Scientist: The target is a DUF4240 domain-containing protein from Actinomycetes: MADFWQIIGESRARDASDLESALDRLSAQLNGLSPAELMHFAEQLRESLYYLDRREIAEIPVRVPGGLKFPQTSDHFLYARCACVLAGEDAYNAALQYGAEFERFVKPFVQEAEGLLYLASDLYEEKTGRKMEVGRNFPIESMSNVQGWSG

The starting design is a 91-residue minibinder: RRRRGRRRRRREENEERKEIRREAFRKLILEFANDNNKSSLVDAILSSDAFWRFFDDYLDSSDDPDDFNPDDRYDFITIAKIIKEQLKELQ

How does it sit?

Colleague: Its third and fourth helices cover a hydrophobic patch around the target's Val62, Val64, Leu68 and Phe70, with the third also reaching Pro108 and Phe109. Its N-terminal arginines pair with the target's Asp75, Asp122 and Glu141. All structures and binding outcomes here are computed, and none is measured.

Scientist: The first design replaces the binder's Phe54 with His and Asp57 with Tyr, both in helix three. Phe54 touches the target's Val62, Val64, Phe70 and Pro108, while Asp57 hydrogen-bonds to Gln111. Would it bind weaker or stronger?

Colleague: Weaker, the prediction says, with no reliable pose. Polar histidine may suit that patch poorly, though either replacement could be responsible. The start remains our baseline.

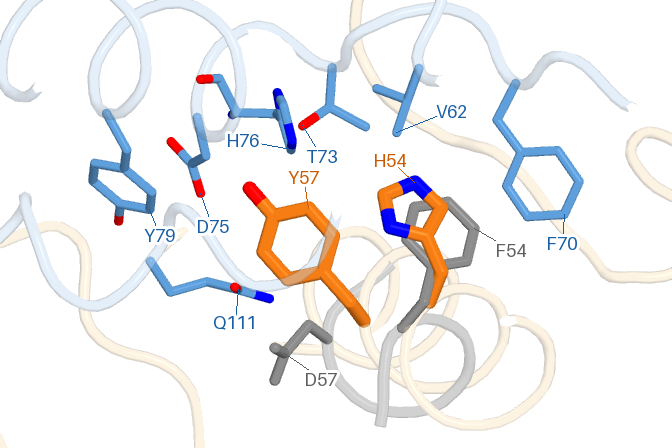
Phe54 to His and Asp57 to Tyr, old side chains gray and new orange, with target residues including Val62, Phe70 and Gln111 in blue. Only one of the repeated predictions is pictured each time, with dashes for its possible hydrogen bonds; the text goes by what most predictions agree on, which may be fewer bonds.

Scientist: Should Tyr58 to Leu with Phe68 to Lys go into affinity maturation? Tyr58, in helix three, touches the target's Phe70 and Thr73 and hydrogen-bonds to Pro71's backbone. Phe68, in a loop, grazes target Ser142.

Colleague: Optional; predicted binding seems unaffected, so the baseline stays. The pose shifts, Leu58 keeps target Phe70, and Lys68 finds no lasting partner. A smaller hydrophobic group apparently suffices at 58 here.

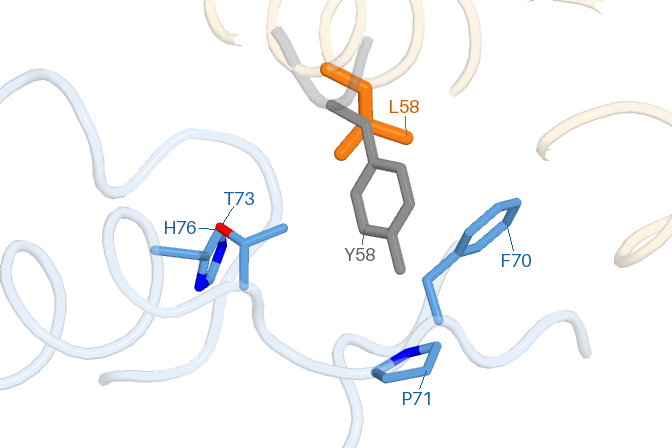
Tyr58 to Leu beside target Phe70, Pro71 and Thr73.

Scientist: Does Phe68 to Leu with Gln86 to Leu strengthen the hold? Gln86, in helix four, lies against the target's Leu68 and Lys69, hydrogen-bonding to the latter's backbone.

Colleague: No, predicted binding gets far weaker, and no dependable pose emerges. Leucine's side chain cannot make that hydrogen bond, which may be the cost.

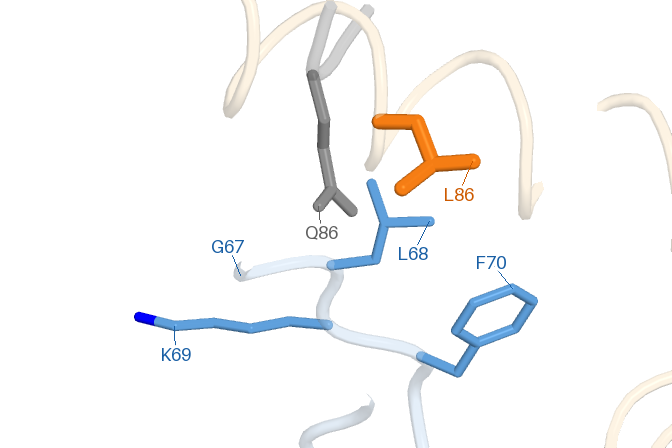
Gln86 to Leu beside target Leu68 and Lys69.

Scientist: Is Phe54 to Trp with Gln86 to Phe, at the hydrophobic patch and that same backbone bond, bad news?

Colleague: Yes, very bad news for modelled binding, with no convincing placement. Tryptophan may crowd the patch, and phenylalanine cannot supply glutamine's bond.

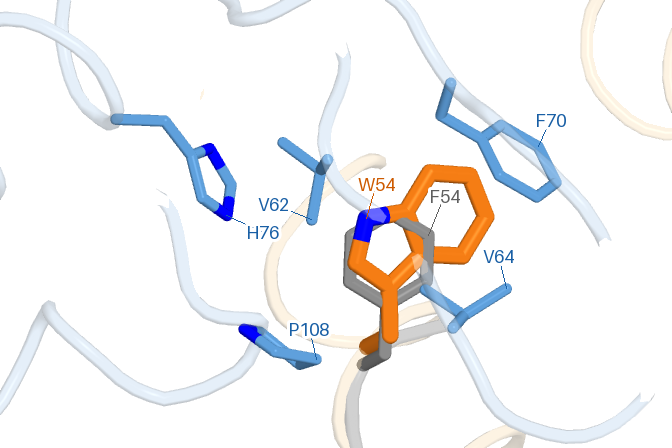
Phe54 to Trp, laid onto the earlier pose, near target Val62, Val64, Phe70 and Pro108.

Scientist: Should Tyr58 to Val with Phe68 to Thr bind worse? It removes the rings beside target Phe70 and Ser142, respectively.

Colleague: No, it is expected to match the baseline, which stays. In a shifted pose, Val58 touches target Thr73, and Thr68 has no steady partner. The binder's Tyr74 picks up the bond to target Pro71, perhaps compensating.

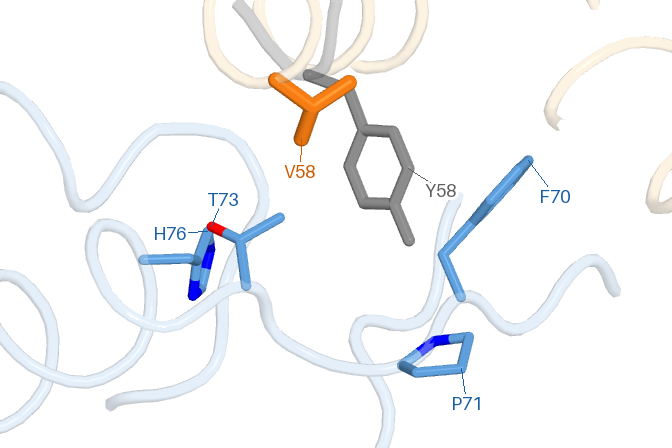
Tyr58 to Val beside target Phe70, Pro71 and Thr73.

Scientist: Next come Phe54 to Val and, in helix four, Ile79 to Asp. Both old residues touch target Phe70. Weaker or stronger?

Colleague: Stronger, by prediction, and this becomes the baseline. Val54 keeps phenylalanine's partners, while Asp79 makes no steady contact. The pose shifts, bringing binder Phe51 onto target Leu68 and Phe70, and binder Ala50 onto Pro108, though some polar bonds go. The smaller valine may let the helix settle more snugly, but its effect is not separated from Asp79's.

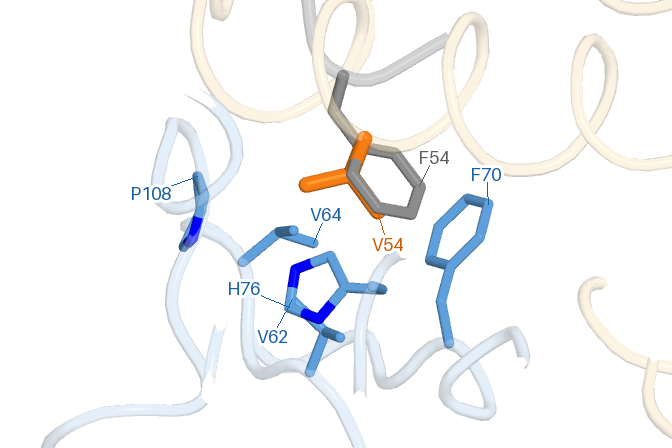
Phe54 to Val among target Val62, Val64, Phe70 and Pro108.

Scientist: Should Arg53 to Ala with Ile83 to Val go forward? Arg53, in helix three, now touches target Phe109 and Gln111. Ile83, in helix four, touches target Leu68 and Phe70.

Colleague: No; the pair seems to undermine predicted binding. Val83 keeps both partners, Ala53 keeps only Phe109, and binder Phe55 leaves target Phe70. Alanine may offer too little surface.

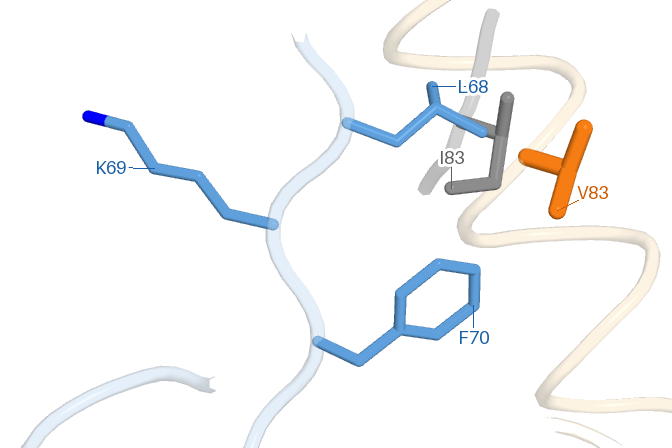
Ile83 to Val beside target Leu68 and Phe70.

Scientist: Does Arg4 to Tyr with Leu90 to Ala strengthen the hold? Near opposite ends of the binder, Arg4 brushes target Tyr118 and Leu90 rests on target Gly67.

Colleague: No, computed binding gets much weaker. Neither new residue holds a contact, and the shifted pose loses binder Arg7's salt bridge to target Asp75 and binder Ala50's contacts with Pro108 and Phe109. Leu90 may help steady this pose.

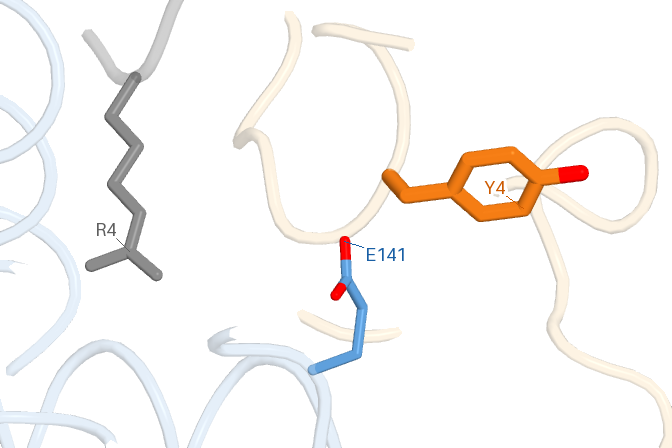
Arg4 to Tyr near target Glu141, with the old binder laid onto the new pose.

Scientist: Is Phe51 to Met with Asp57 to Asn bad news? Phe51 covers target Leu68 and Phe70, and Asp57 still bonds to target Gln111.

Colleague: Yes, predicted binding falls sharply, leaving no trustworthy pose. Flexible methionine may not replace the flat ring, or the lost charge may matter.

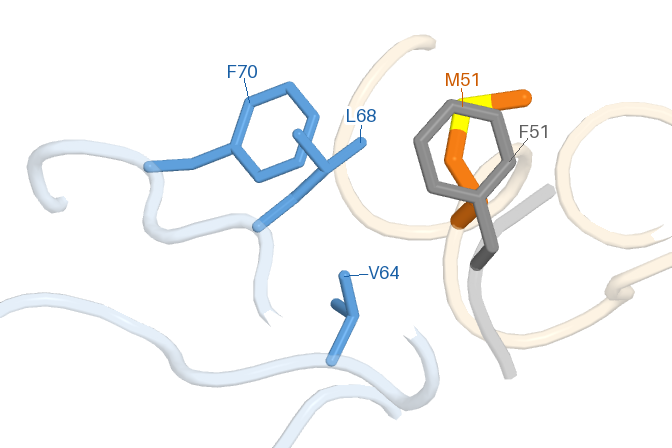
Phe51 to Met beside target Val64, Leu68 and Phe70.

Scientist: Should Phe51 to Leu with Phe68 to Leu bind worse? In this baseline, binder Phe68 nestles among target residues including Phe77, Met143 and Trp149.

Colleague: Yes, far worse in the prediction, and the pose is uncertain. Leucine is hydrophobic too, but probably fills one or both sites less well than a ring.

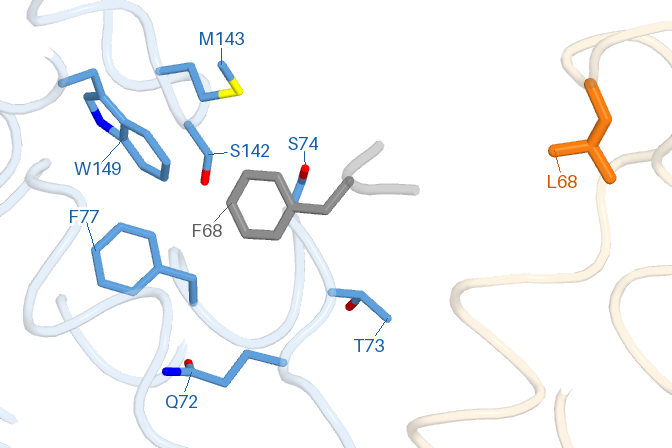
Phe68 to Leu, laid onto the earlier pose, near target Phe77, Met143 and Trp149.

Scientist: Would Tyr58 to Gln with Asp67 to Pro be weaker or stronger? Tyr58 touches target Phe70, Pro71 and Thr73, and the loop residue Asp67 hydrogen-bonds to target Ser74.

Colleague: Probably neither; modelled binding is roughly equal, and the baseline stands. Pro67 lets go, while Gln58 touches Phe70 and bonds to Pro71's backbone, possibly offsetting the loss.

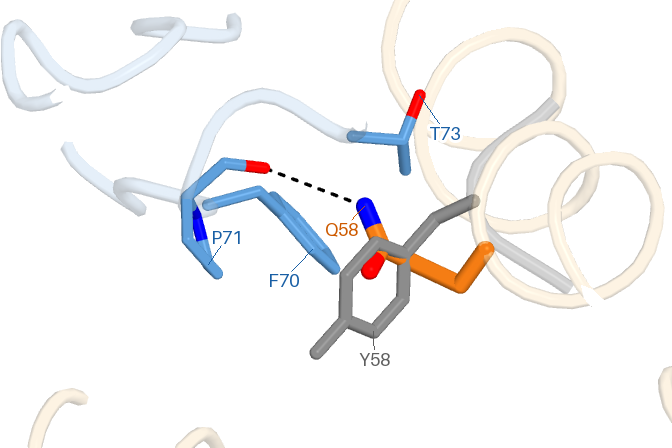
Tyr58 to Gln beside target Phe70, Pro71 and Thr73.

Scientist: Should Arg53 to Val with Ile83 to Val go forward? Again, Arg53 starts on target Phe109 and Gln111, and Ile83 on Leu68 and Phe70.

Colleague: Yes; predicted binding rises greatly, making this the baseline. Val53 meets target Pro108 and Phe109, Val83 keeps Phe70, and binder Asp57 gains a bond to target Thr73. Only position 53 differs from the Ala53 design, so valine there accounts for the gap between them. Its branched side chain probably fits against both target rings.

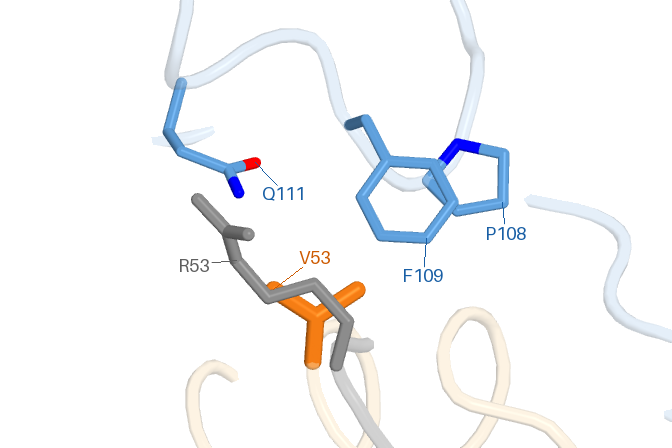
Arg53 to Val beside target Pro108, Phe109 and Gln111.

Scientist: Does Asn69 to Met with Asp71 to Glu strengthen the hold? Neither of these binder loop residues steadily touches the target.

Colleague: No, expected binding is far weaker, with no settled pose. Contacts don't explain it, although asparagine and aspartate often support turns, so the loop's shape may suffer.

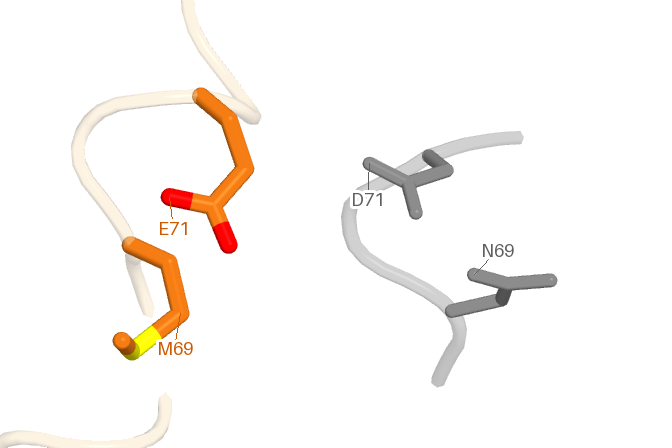
Asn69 to Met and Asp71 to Glu, laid onto the earlier pose, with no target residue close enough to draw.

Scientist: Is Arg6 to Ile with Arg7 to Lys bad news? In the N-terminal loop, Arg6 now skims target Tyr118, while Arg7 pairs with target Asp75 and leans on Leu78.

Colleague: Yes, computed binding drops steeply, and no clear pose remains. Lysine keeps the charge but may miss arginine's forked hydrogen bonding. Losing Arg6's charge could also hurt.

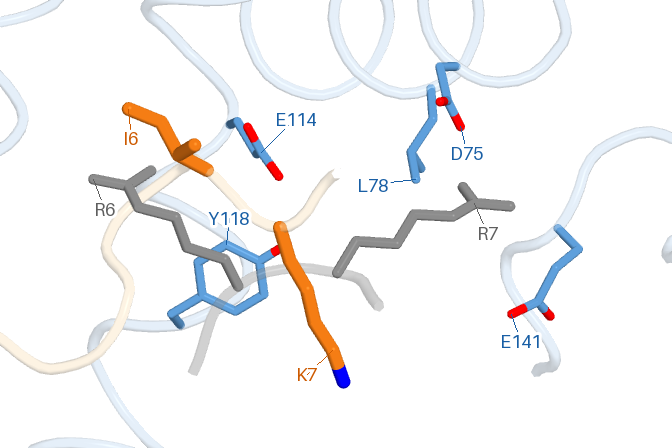
Arg6 to Ile and Arg7 to Lys, laid onto the earlier pose, near target Asp75, Leu78 and Tyr118.

Scientist: Should Arg4 to Tyr with Gly5 to Arg bind worse? Arg4 now has no stable partner, and Gly5 only grazes target Tyr118.

Colleague: No, predicted binding is about the same, so the baseline stays. Neither new residue engages the target. That hints that Leu90 to Ala drove the earlier loss involving Tyr4, though the baseline differs.

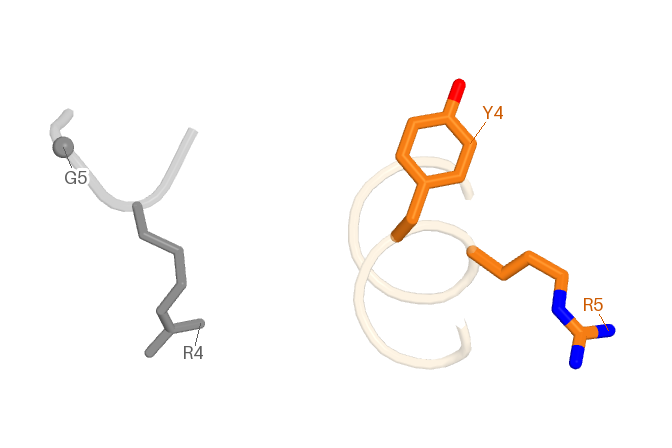
Arg4 to Tyr and Gly5 to Arg, with the old binder laid onto the new pose and no target residue close enough to draw.

Scientist: Would Arg8 to Ala with Tyr58 to Leu be weaker or stronger? Arg8 has no steady contact, and Tyr58 lies on target Phe70 and Pro71.

Colleague: Much weaker, by prediction. Ala8 stays unengaged and Leu58 touches target Phe70 and Thr73, but binder Val54 loses Val62 and binder Phe55 loses Phe70. Since an earlier design tolerates Leu58, either this baseline depends more on tyrosine or Arg8 matters indirectly.

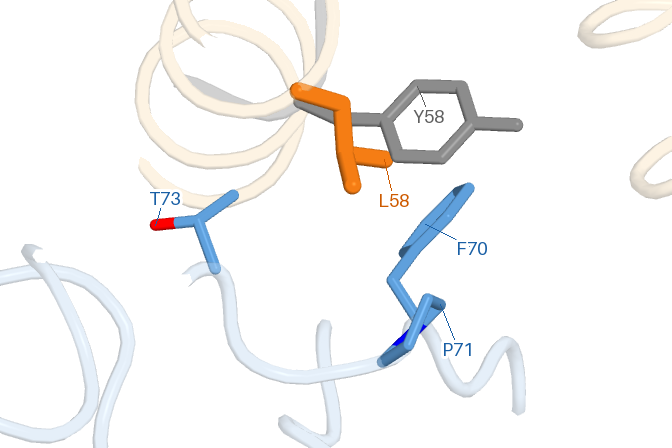
Tyr58 to Leu near target Phe70, Pro71 and Thr73.

Scientist: Should Arg4 to Lys with Ile45 to Val go forward? Arg4 is unengaged, while Ile45, in helix two, touches target Gly66 and Leu68.

Colleague: No; the pair seems to weaken modelled binding. Lys4 only brushes target Tyr118, and Val45 keeps Leu68 but loses Gly66, suggesting that isoleucine's extra reach helps.

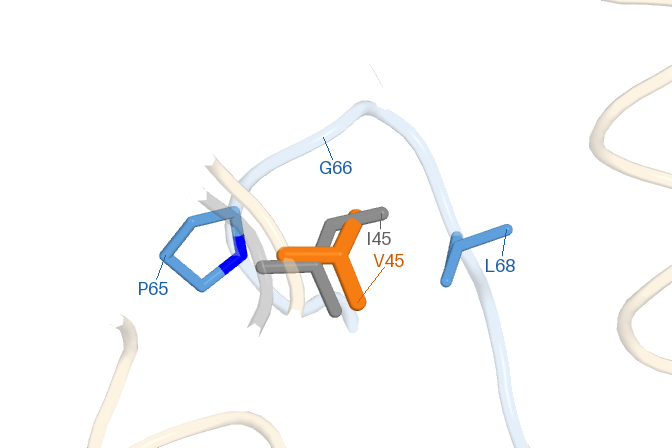
Ile45 to Val beside target Pro65, Gly66 and Leu68.

Scientist: Which design is best overall?

Colleague: The one carrying Arg53 to Val, Phe54 to Val, Ile79 to Asp and Ile83 to Val. It has a confidently modelled interface and is predicted to bind far better than the start: RRRRGRRRRRREENEERKEIRREAFRKLILEFANDNNKSSLVDAILSSDAFWVVFDDYLDSSDDPDDFNPDDRYDFITDAKIVKEQLKELQ

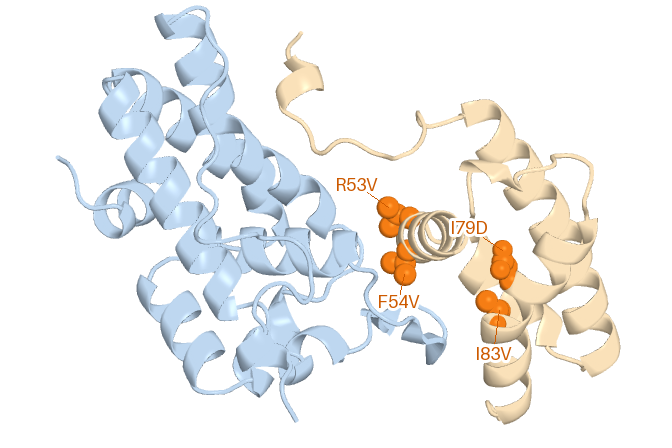
The final complex, with the target pale blue, the binder pale orange and side chains that differ from the start as orange spheres.

Scientist: So what does this target want from a binder?

Colleague: The predictions favor close-fitting hydrophobic cover over its Leu68 and Phe70, supplied by the binder's Ile45, Phe51, Phe55, Tyr58, Ile82 and Val83. They favor compact, branched side chains at binder positions 53 and 54, reaching from target Pro108 and Phe109 to Val62 and Val64. Around that core, they keep three polar links from binder to target: Arg7 to Asp75, Asp57 to Thr73, and Gln86 to Lys69's backbone.

In the binder, they disfavor histidine or tryptophan at 54, alanine at 53, hydrophobic replacements at 86, losing the ring at 51, and shortening Ile45 or Leu90. Tolerance at 58 and 68 may depend on the baseline, and arginines 6 to 8 and the loop at 69 and 71 look best left alone. Because the replacements come in pairs, most of these single-position preferences remain inferences.